# A helical minibinder against the bacterial ribonuclease P protein

Target, the protein component of bacterial ribonuclease P: MAGRKPLGISKEMRLRQRADFLAVQANGRKLHGRHILAIARKRTTPDLAGRLGLTVTKKVGNAVVRNRIRRMLREWLRTNGWVPTGWDMVLIAKDTAAVQLHPSDFTTDLTQILRHLS

Starting binder, 91 residues: MSEPEILEELLEDITDLYIKVADRLKELKRAGNPRVPELERVFRELDAKFNEVARRAVRVAKGEEDPAPLIERAREVVREFERALAAVRAA

Structure prediction before any mutation:
């Protein structure tokens, strides 16, 4: 049986080191959506998997709400197209993300954001 | 709170404020507000300061920089963003 994580999301597909996460925030291109801000930058090695980081600050909601937003964003990317190869991307949820109930509610934002990385 | 935790909270504050200023400025731009050129210049300066704090936070996380001066700098940047937010809301 697969582990508790969805199939198709490996450790290599996630930003796990604080320094890598901060480096994206420091040097990445900011792409504004309605419910999310994306900050993305090219990796120095273009063959490496695209990596996702998620930030949902305490001002967005309680822990239950914040975890729901993280799950919805990961699920959308897993099923509709992950961060492109050679990119690191951090998604930062805005206040309006808290009232979204389904991954499909992020489609307009994420489709436009990912287009800028292709 | 530890210094790494304080710095993380300040970075979150800066990020939240950045988003609010950017979103309000977008509204003012759509409305044709005459202060937009001035406010965009202020915002570009603040964007550079956000990037500076984030770059120094990388150095702190690597043990290459003392966190205390960066904490003080980040508090100053928070106050600048707060003033910018008030300015775009008043426009």
């Amino acid at each position: 049986m697969a582990g508790r994580k969805p199939l198709g999301i490996s450790k290599e597909m996630r930003l796990r080191q604080r320094a890598d996460f901060l480096a994206v925030q420091a040097n990445g291109r900011k792409l504004h959506g309605r419910h999310i801000l994306a900050i993305a930058r090219k990796r120095t090695t273009p063959d490496l998997a695209g990596r996702l980081g998620l930030t949902v600050t305490k001002k967005v909601g309680n822990a239950v709400v914040r975890n729901r937003i993280r799950r919805m964003l990961r699920e959308w990317l897993r099923t509709n197209g992950w961060v492109p190869t050679g990119w690191d991307m951090v998604l930062i949820a805005k206040d309006t993300a808290a009232v979204q109930l389904h991954p499909s509610d992020f489609t307009t934002d994420l489709t436009q954001i990912l287009r800028h990385l292709s | 709170m530890s210094e790494p935790e304080i710095l993380e909270e300040l970075l979150e504050d800066i990020t939240d404020l950045y988003i609010k200023v950017a979103d309000r400025l977008k509204e003012l731009k759509r409305a044709g507000n005459p202060r937009v050129p001035e406010l965009e210049r202020v915002f570009r300066e603040l964007d550079a300061k956000f990037n500076e704090v984030a770059r120094r936070a990388v150095r702190v996380a690597k043990g290459e920089e003392d966190p205390a001066p960066l904490i003080e700098r980040a508090r100053e940047v928070v106050r600048e963003f707060e003033r910018a937010l008030a300015a775009v809301r008043a426009a």

The site combines a target helix bearing R18, A19, L22, A23, Q25 and A26 with strands bearing K30, L37, I39 and I92. Target T57, K58, K59 and K94 add a polar, positively charged region. The binder's first helix meets this region and the strands, while its second lies along the target helix and reaches target K30.

All structures and binding effects described here are computational estimates that experiments would have to confirm. Each mutant is made from and compared with the working design, the best so far, which is initially the starting binder.

## The strand surface and the target helix

The first mutant changes I to L at position 19, where the binder's first helix rests against target L37 and K94. The predicted effect is negative. Leucine reaches the same residues, so the contacts do not explain the loss; isoleucine's branching may simply fit better.

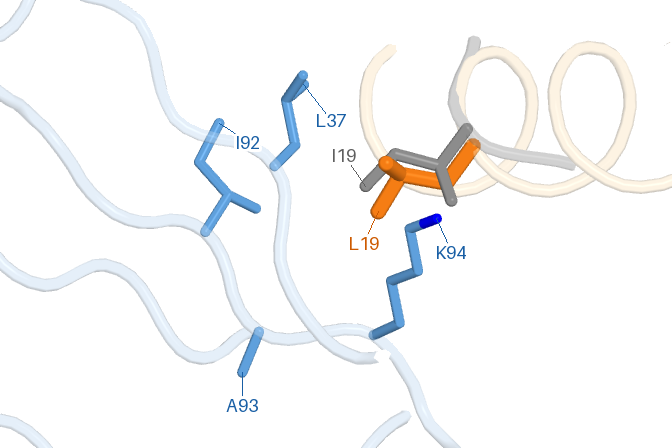
I to L at position 19, with the old side chain gray, the new one orange, and target L37, I92, A93 and K94 blue. Dashes in these pictures mark polar contacts in a single prediction; the discussion ignores those that don't recur across predictions.

On the second helix, A to V at position 61 replaces a methyl group that only grazes target L22. The change is predicted to be beneficial and enters the working design. Valine settles against target A19, and binder F50 gains contact with target I39. The added nonpolar surface probably covers more of the target helix.

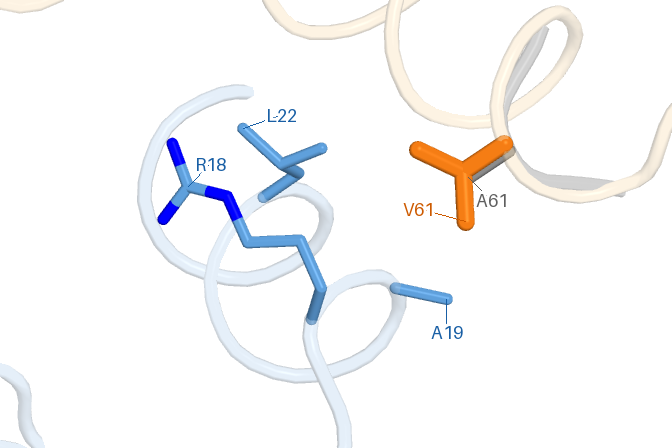
A to V at position 61, beside target R18, A19 and L22.

Binder L11, on the first helix, lightly brushes target R18 and L22. Changing L to M at position 11 is predicted to be neutral. Methionine makes only glancing contact with target Q25, and leucine stays.

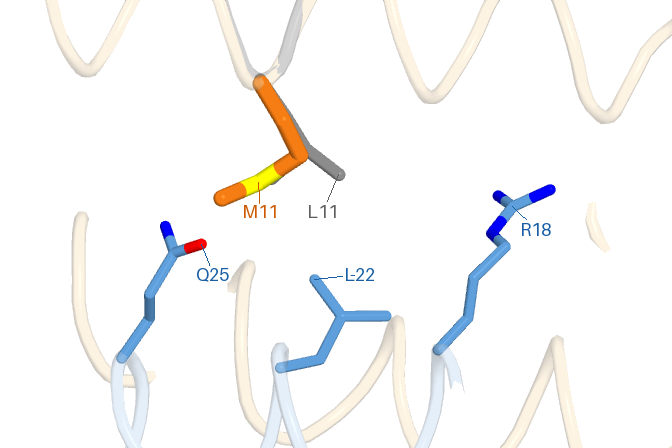
L to M at position 11, near target R18, L22 and Q25.

## Around target T57, L22 and D95

E to K at position 12 reverses the charge of a first-helix residue lying against target T57. This mutant is predicted to be deleterious. Lysine keeps that contact and binder I19 gains target I92, but binder D16 now sits near the like-charged target D95. A positive charge may also be unwelcome near target K58 and K59.

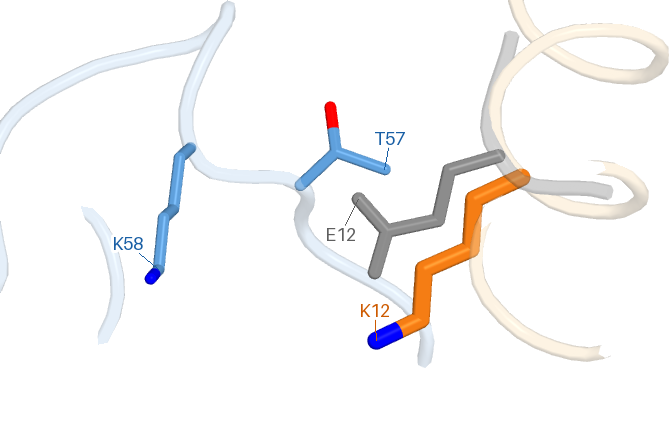
E to K at position 12, with target T57 and K58.

The change from A to W at position 57 enlarges a second-helix residue that touches target L22. Its predicted effect is negative. Tryptophan reaches target R18 and L22, but binder V58 and V61 lose their packing against target A23 and A19, as does binder D23 against target K94. The large ring may wedge the partners apart.

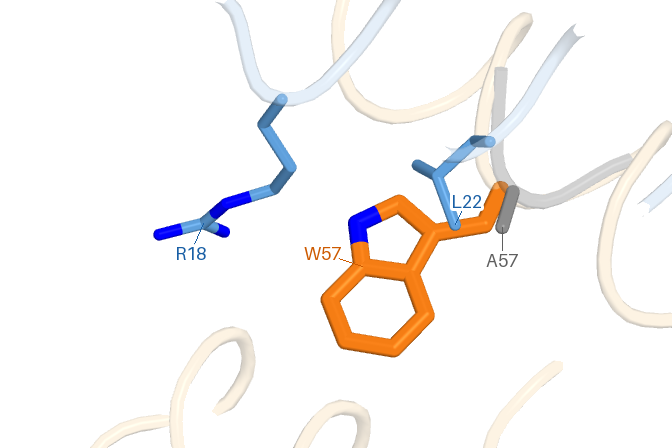
A to W at position 57, beside target R18 and L22.

K to A at position 20 trims a first-helix side chain that scarcely reaches target D95. The predicted effect is negligible, and lysine remains. Alanine has no persistent target contact, suggesting that the marginal charge pairing contributes little.

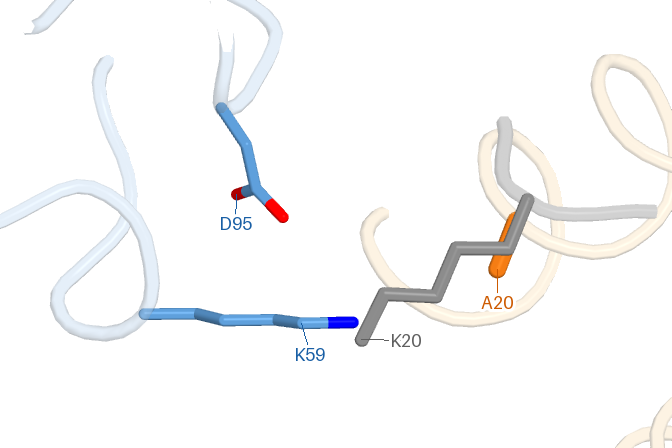
K to A at position 20, with target K59 and D95.

## The face of the binder's second helix

Binder D47 forms a salt bridge with target K30. Changing D to Q at position 47 is predicted to be deleterious. Uncharged glutamine hardly meets the lysine, and binder F50 and A54 lose contact with target I39 and Q25, respectively. The missing charge pair is the likely cause.

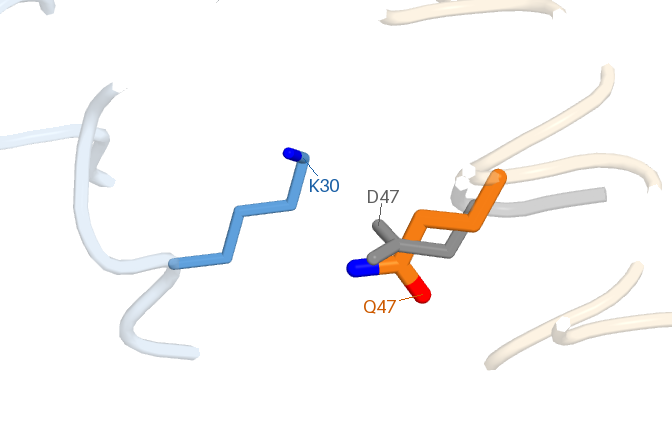
D to Q at position 47, beside target K30.

V to I at position 58 adds a carbon to a side chain seated on target L22 and A23. The prediction is neutral, so valine stays. Isoleucine keeps both partners, while binder N51 gains target A26 and binder F50 and V61 lose target I39 and A19. These shifts may offset one another.

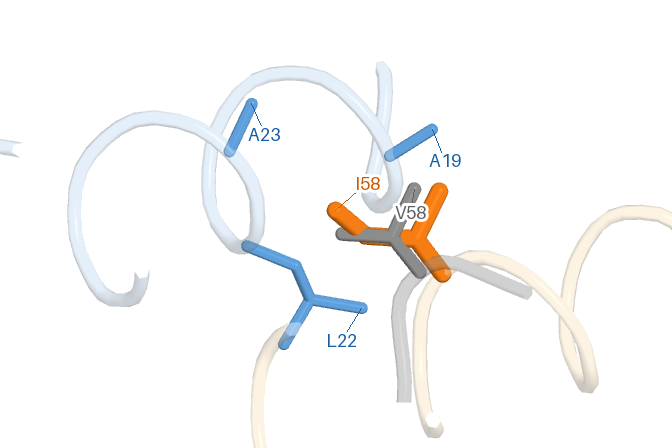
V to I at position 58, with target A19, L22 and A23.

Binder A54 lies against target Q25 and A26. For A to F at position 54, the predicted effect is positive, and phenylalanine joins V61 in the working design. The ring spans target L22, Q25 and A26. Binder V61 gains target L22 as binder A57 loses it, and binder K62 meets target A19. There seems to be room here that alanine leaves unfilled.

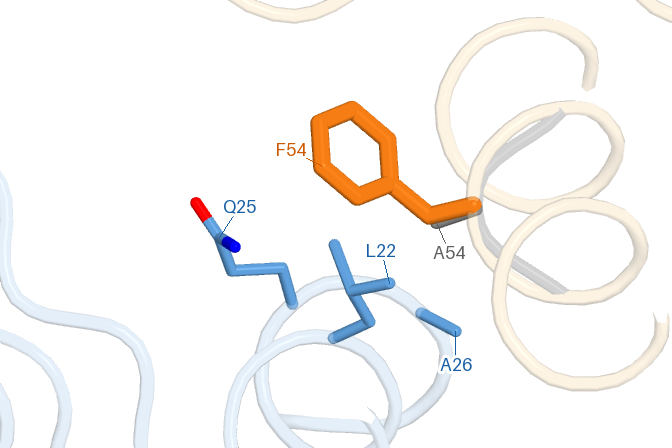
A to F at position 54, beside target L22, Q25 and A26.

## The polar region at target T57 and K59

D to E at position 13 lengthens a first-helix acid paired with target K59. The change is predicted to be neutral and is not adopted. Glutamate preserves the salt bridge, probably helped by the lysine's flexibility.

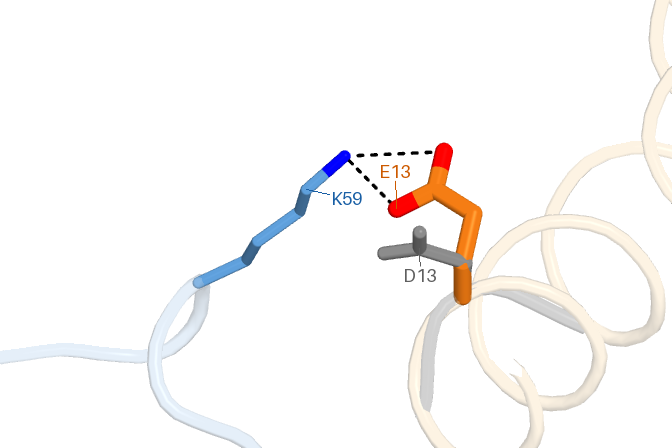
D to E at position 13, beside target K59.

Nearby, binder D16 hydrogen-bonds to target T57 and lies against both T57 and K59. Changing D to V at position 16 has no appreciable predicted effect, and aspartate is retained. Valine keeps the packing without the hydrogen bond; a new one from binder E12 to the backbone of target K58 may compensate.

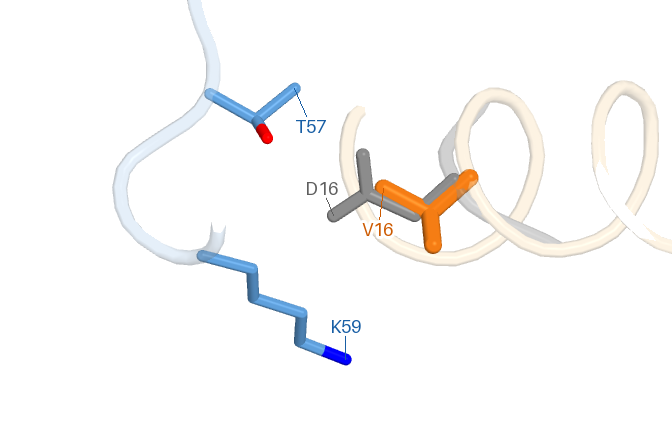
D to V at position 16, with target T57 and K59.

## Along the target helix

L to K at position 11 puts a charge where leucine skims target R18 and L22. This mutant is predicted to be neutral and is set aside. Lysine lies against target L22, and binder N51 and V61 gain target A26 and R18. Repulsion between the new lysine and that arginine may cancel the extra packing.

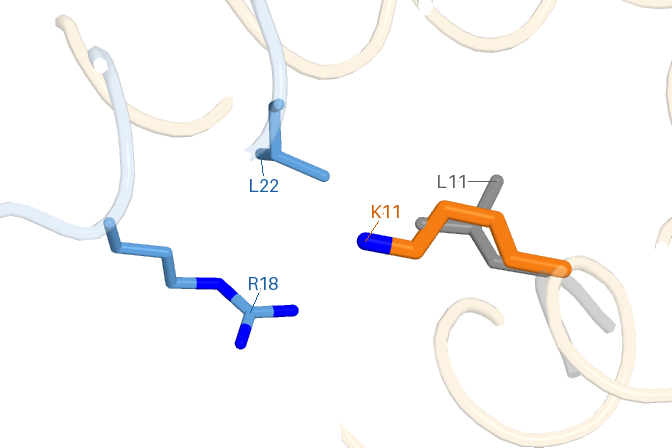
L to K at position 11, near target R18 and L22.

At the end of the second helix, binder K62 rests on target A19. The predicted effect of K to R at position 62 is negligible, so lysine stays. Arginine only brushes that alanine, while binder V61 gains target R18 and binder E12 hydrogen-bonds to the backbone of target K58, apparently without net benefit.

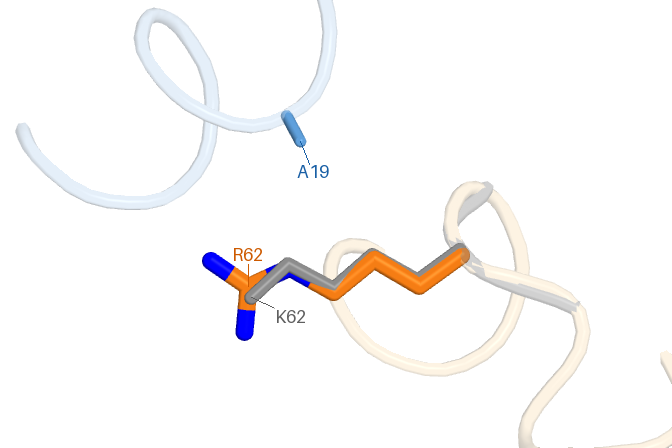
K to R at position 62, beside target A19.

F to M at position 54 exchanges the ring covering target L22, Q25 and A26 for a flexible chain. The exchange is predicted to be neutral, leaving phenylalanine in place. Methionine holds target Q25 and A26, and binder A57 regains target L22. Hydrophobic bulk, more than aromaticity, thus seems to explain the advantage over alanine.

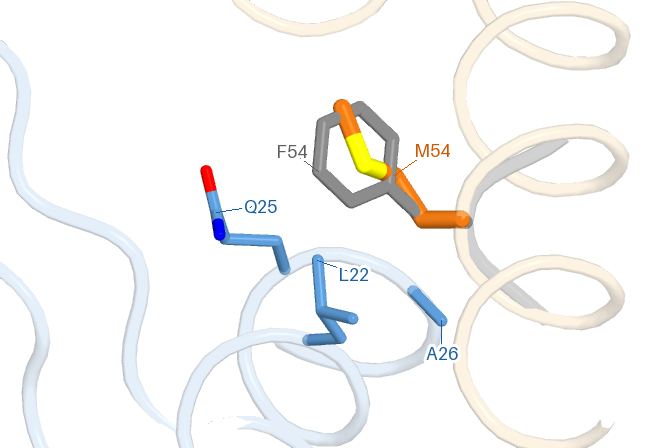
F to M at position 54, with target L22, Q25 and A26.

## Around target K30, K94 and L22

D to E at position 47 extends the acid that pairs with target K30. The predicted effect is neutral, and aspartate remains. Glutamate keeps the salt bridge and lies along the lysine, although binder F50 loses target I39. Glutamine also loses that packing, which strengthens the case that charge is what matters here.

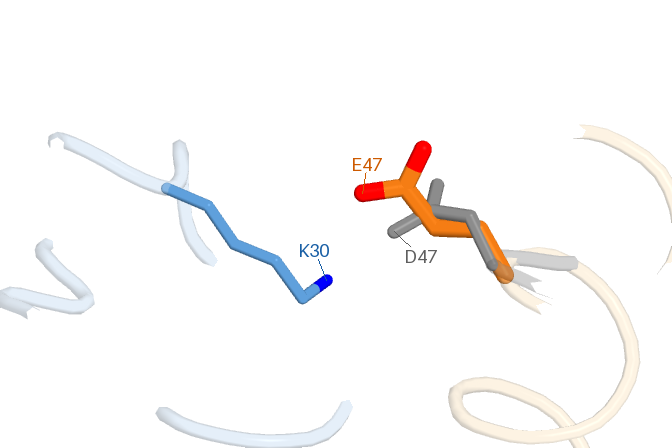
D to E at position 47, beside target K30.

On the first helix, binder Y18 covers target K30 and L37. Changing Y to N at position 18 is predicted to be neutral and is not carried forward. Asparagine just grazes target K30, binder F50 loses target I39, and binder D16 nears the acidic target D95. The contacts do not explain why this is tolerated.

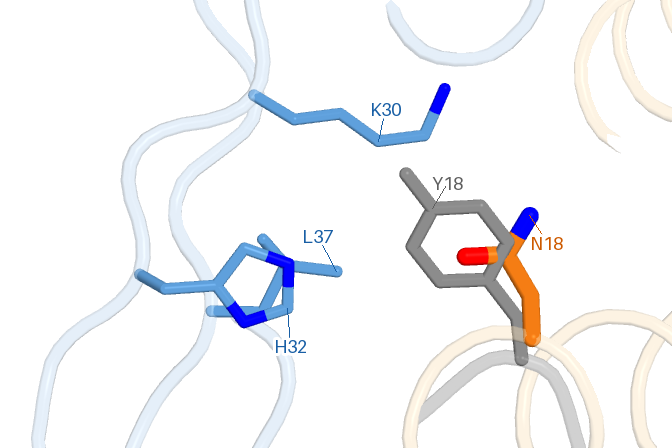
Y to N at position 18, with target K30, H32 and L37.

Further along that helix, binder D23 lies against target K94 and forms a salt bridge with it. D to E at position 23 leaves predicted binding about the same, and aspartate stays. Both interactions survive, suggesting that either length of acid serves.

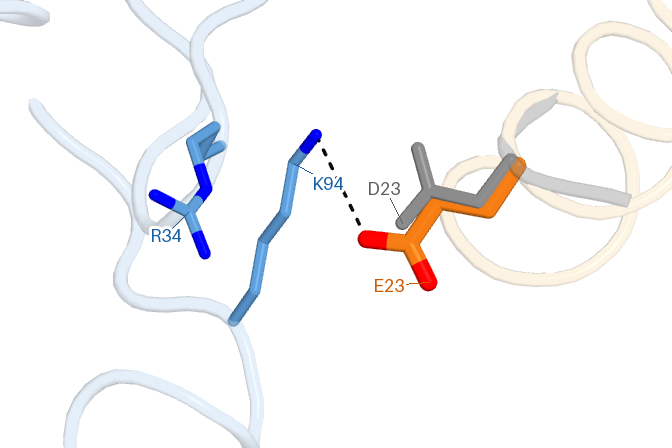
D to E at position 23, with target R34 and K94.

L to I at position 11 moves the branch of a side chain loosely touching target R18 and L22. The predicted effect is negligible, and leucine is kept. Isoleucine only skims target L22, which binder A57 now contacts. With methionine and lysine also tolerated, position 11 appears peripheral.

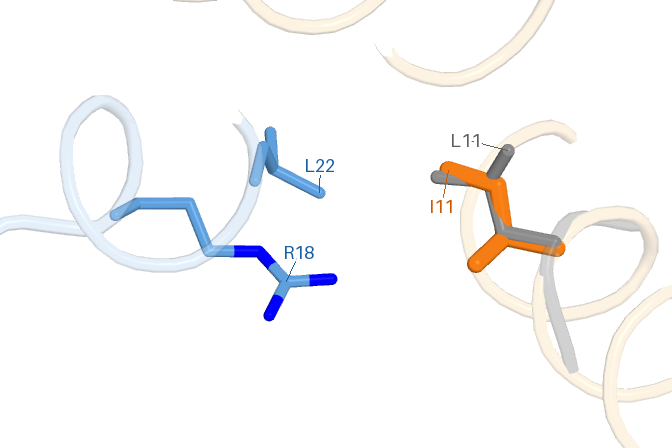
L to I at position 11, near target R18 and L22.

## The interface as a whole

The best design carries A to V at position 61 and A to F at position 54: MSEPEILEELLEDITDLYIKVADRLKELKRAGNPRVPELERVFRELDAKFNEVFRRAVRVVKGEEDPAPLIERAREVVREFERALAAVRAA

It is predicted to be far better than the starting binder, and its interface is modelled with confidence.

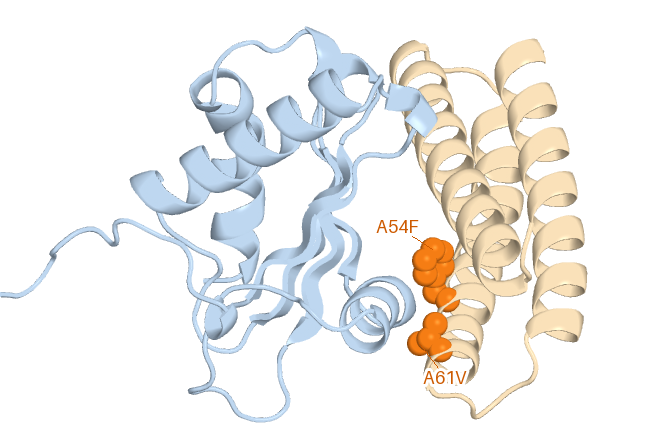
The final complex, with the target pale blue, the binder pale orange, and the side chains changed at positions 54 and 61 as orange spheres.

The predictions favor fuller hydrophobic coverage of the target helix from A19 to A26. On the binder, that means phenylalanine or methionine at position 54, valine or isoleucine at 58, and valine at 61. Placement of bulk matters, since alanine is preferred to tryptophan at 57. Over the target strands, isoleucine is preferred to leucine at binder position 19; binder T15 and F50 also sit there but are untested.

Around this packing, the predictions favor an acid at binder position 47 for target K30, and glutamate over lysine at position 12. Either acid serves at binder positions 13 and 23, while 11, 16, 18, 20 and 62 tolerate the replacements tried. The changes to avoid are removing the charge at 47, reversing it at 12, shifting the branch at 19 and crowding position 57.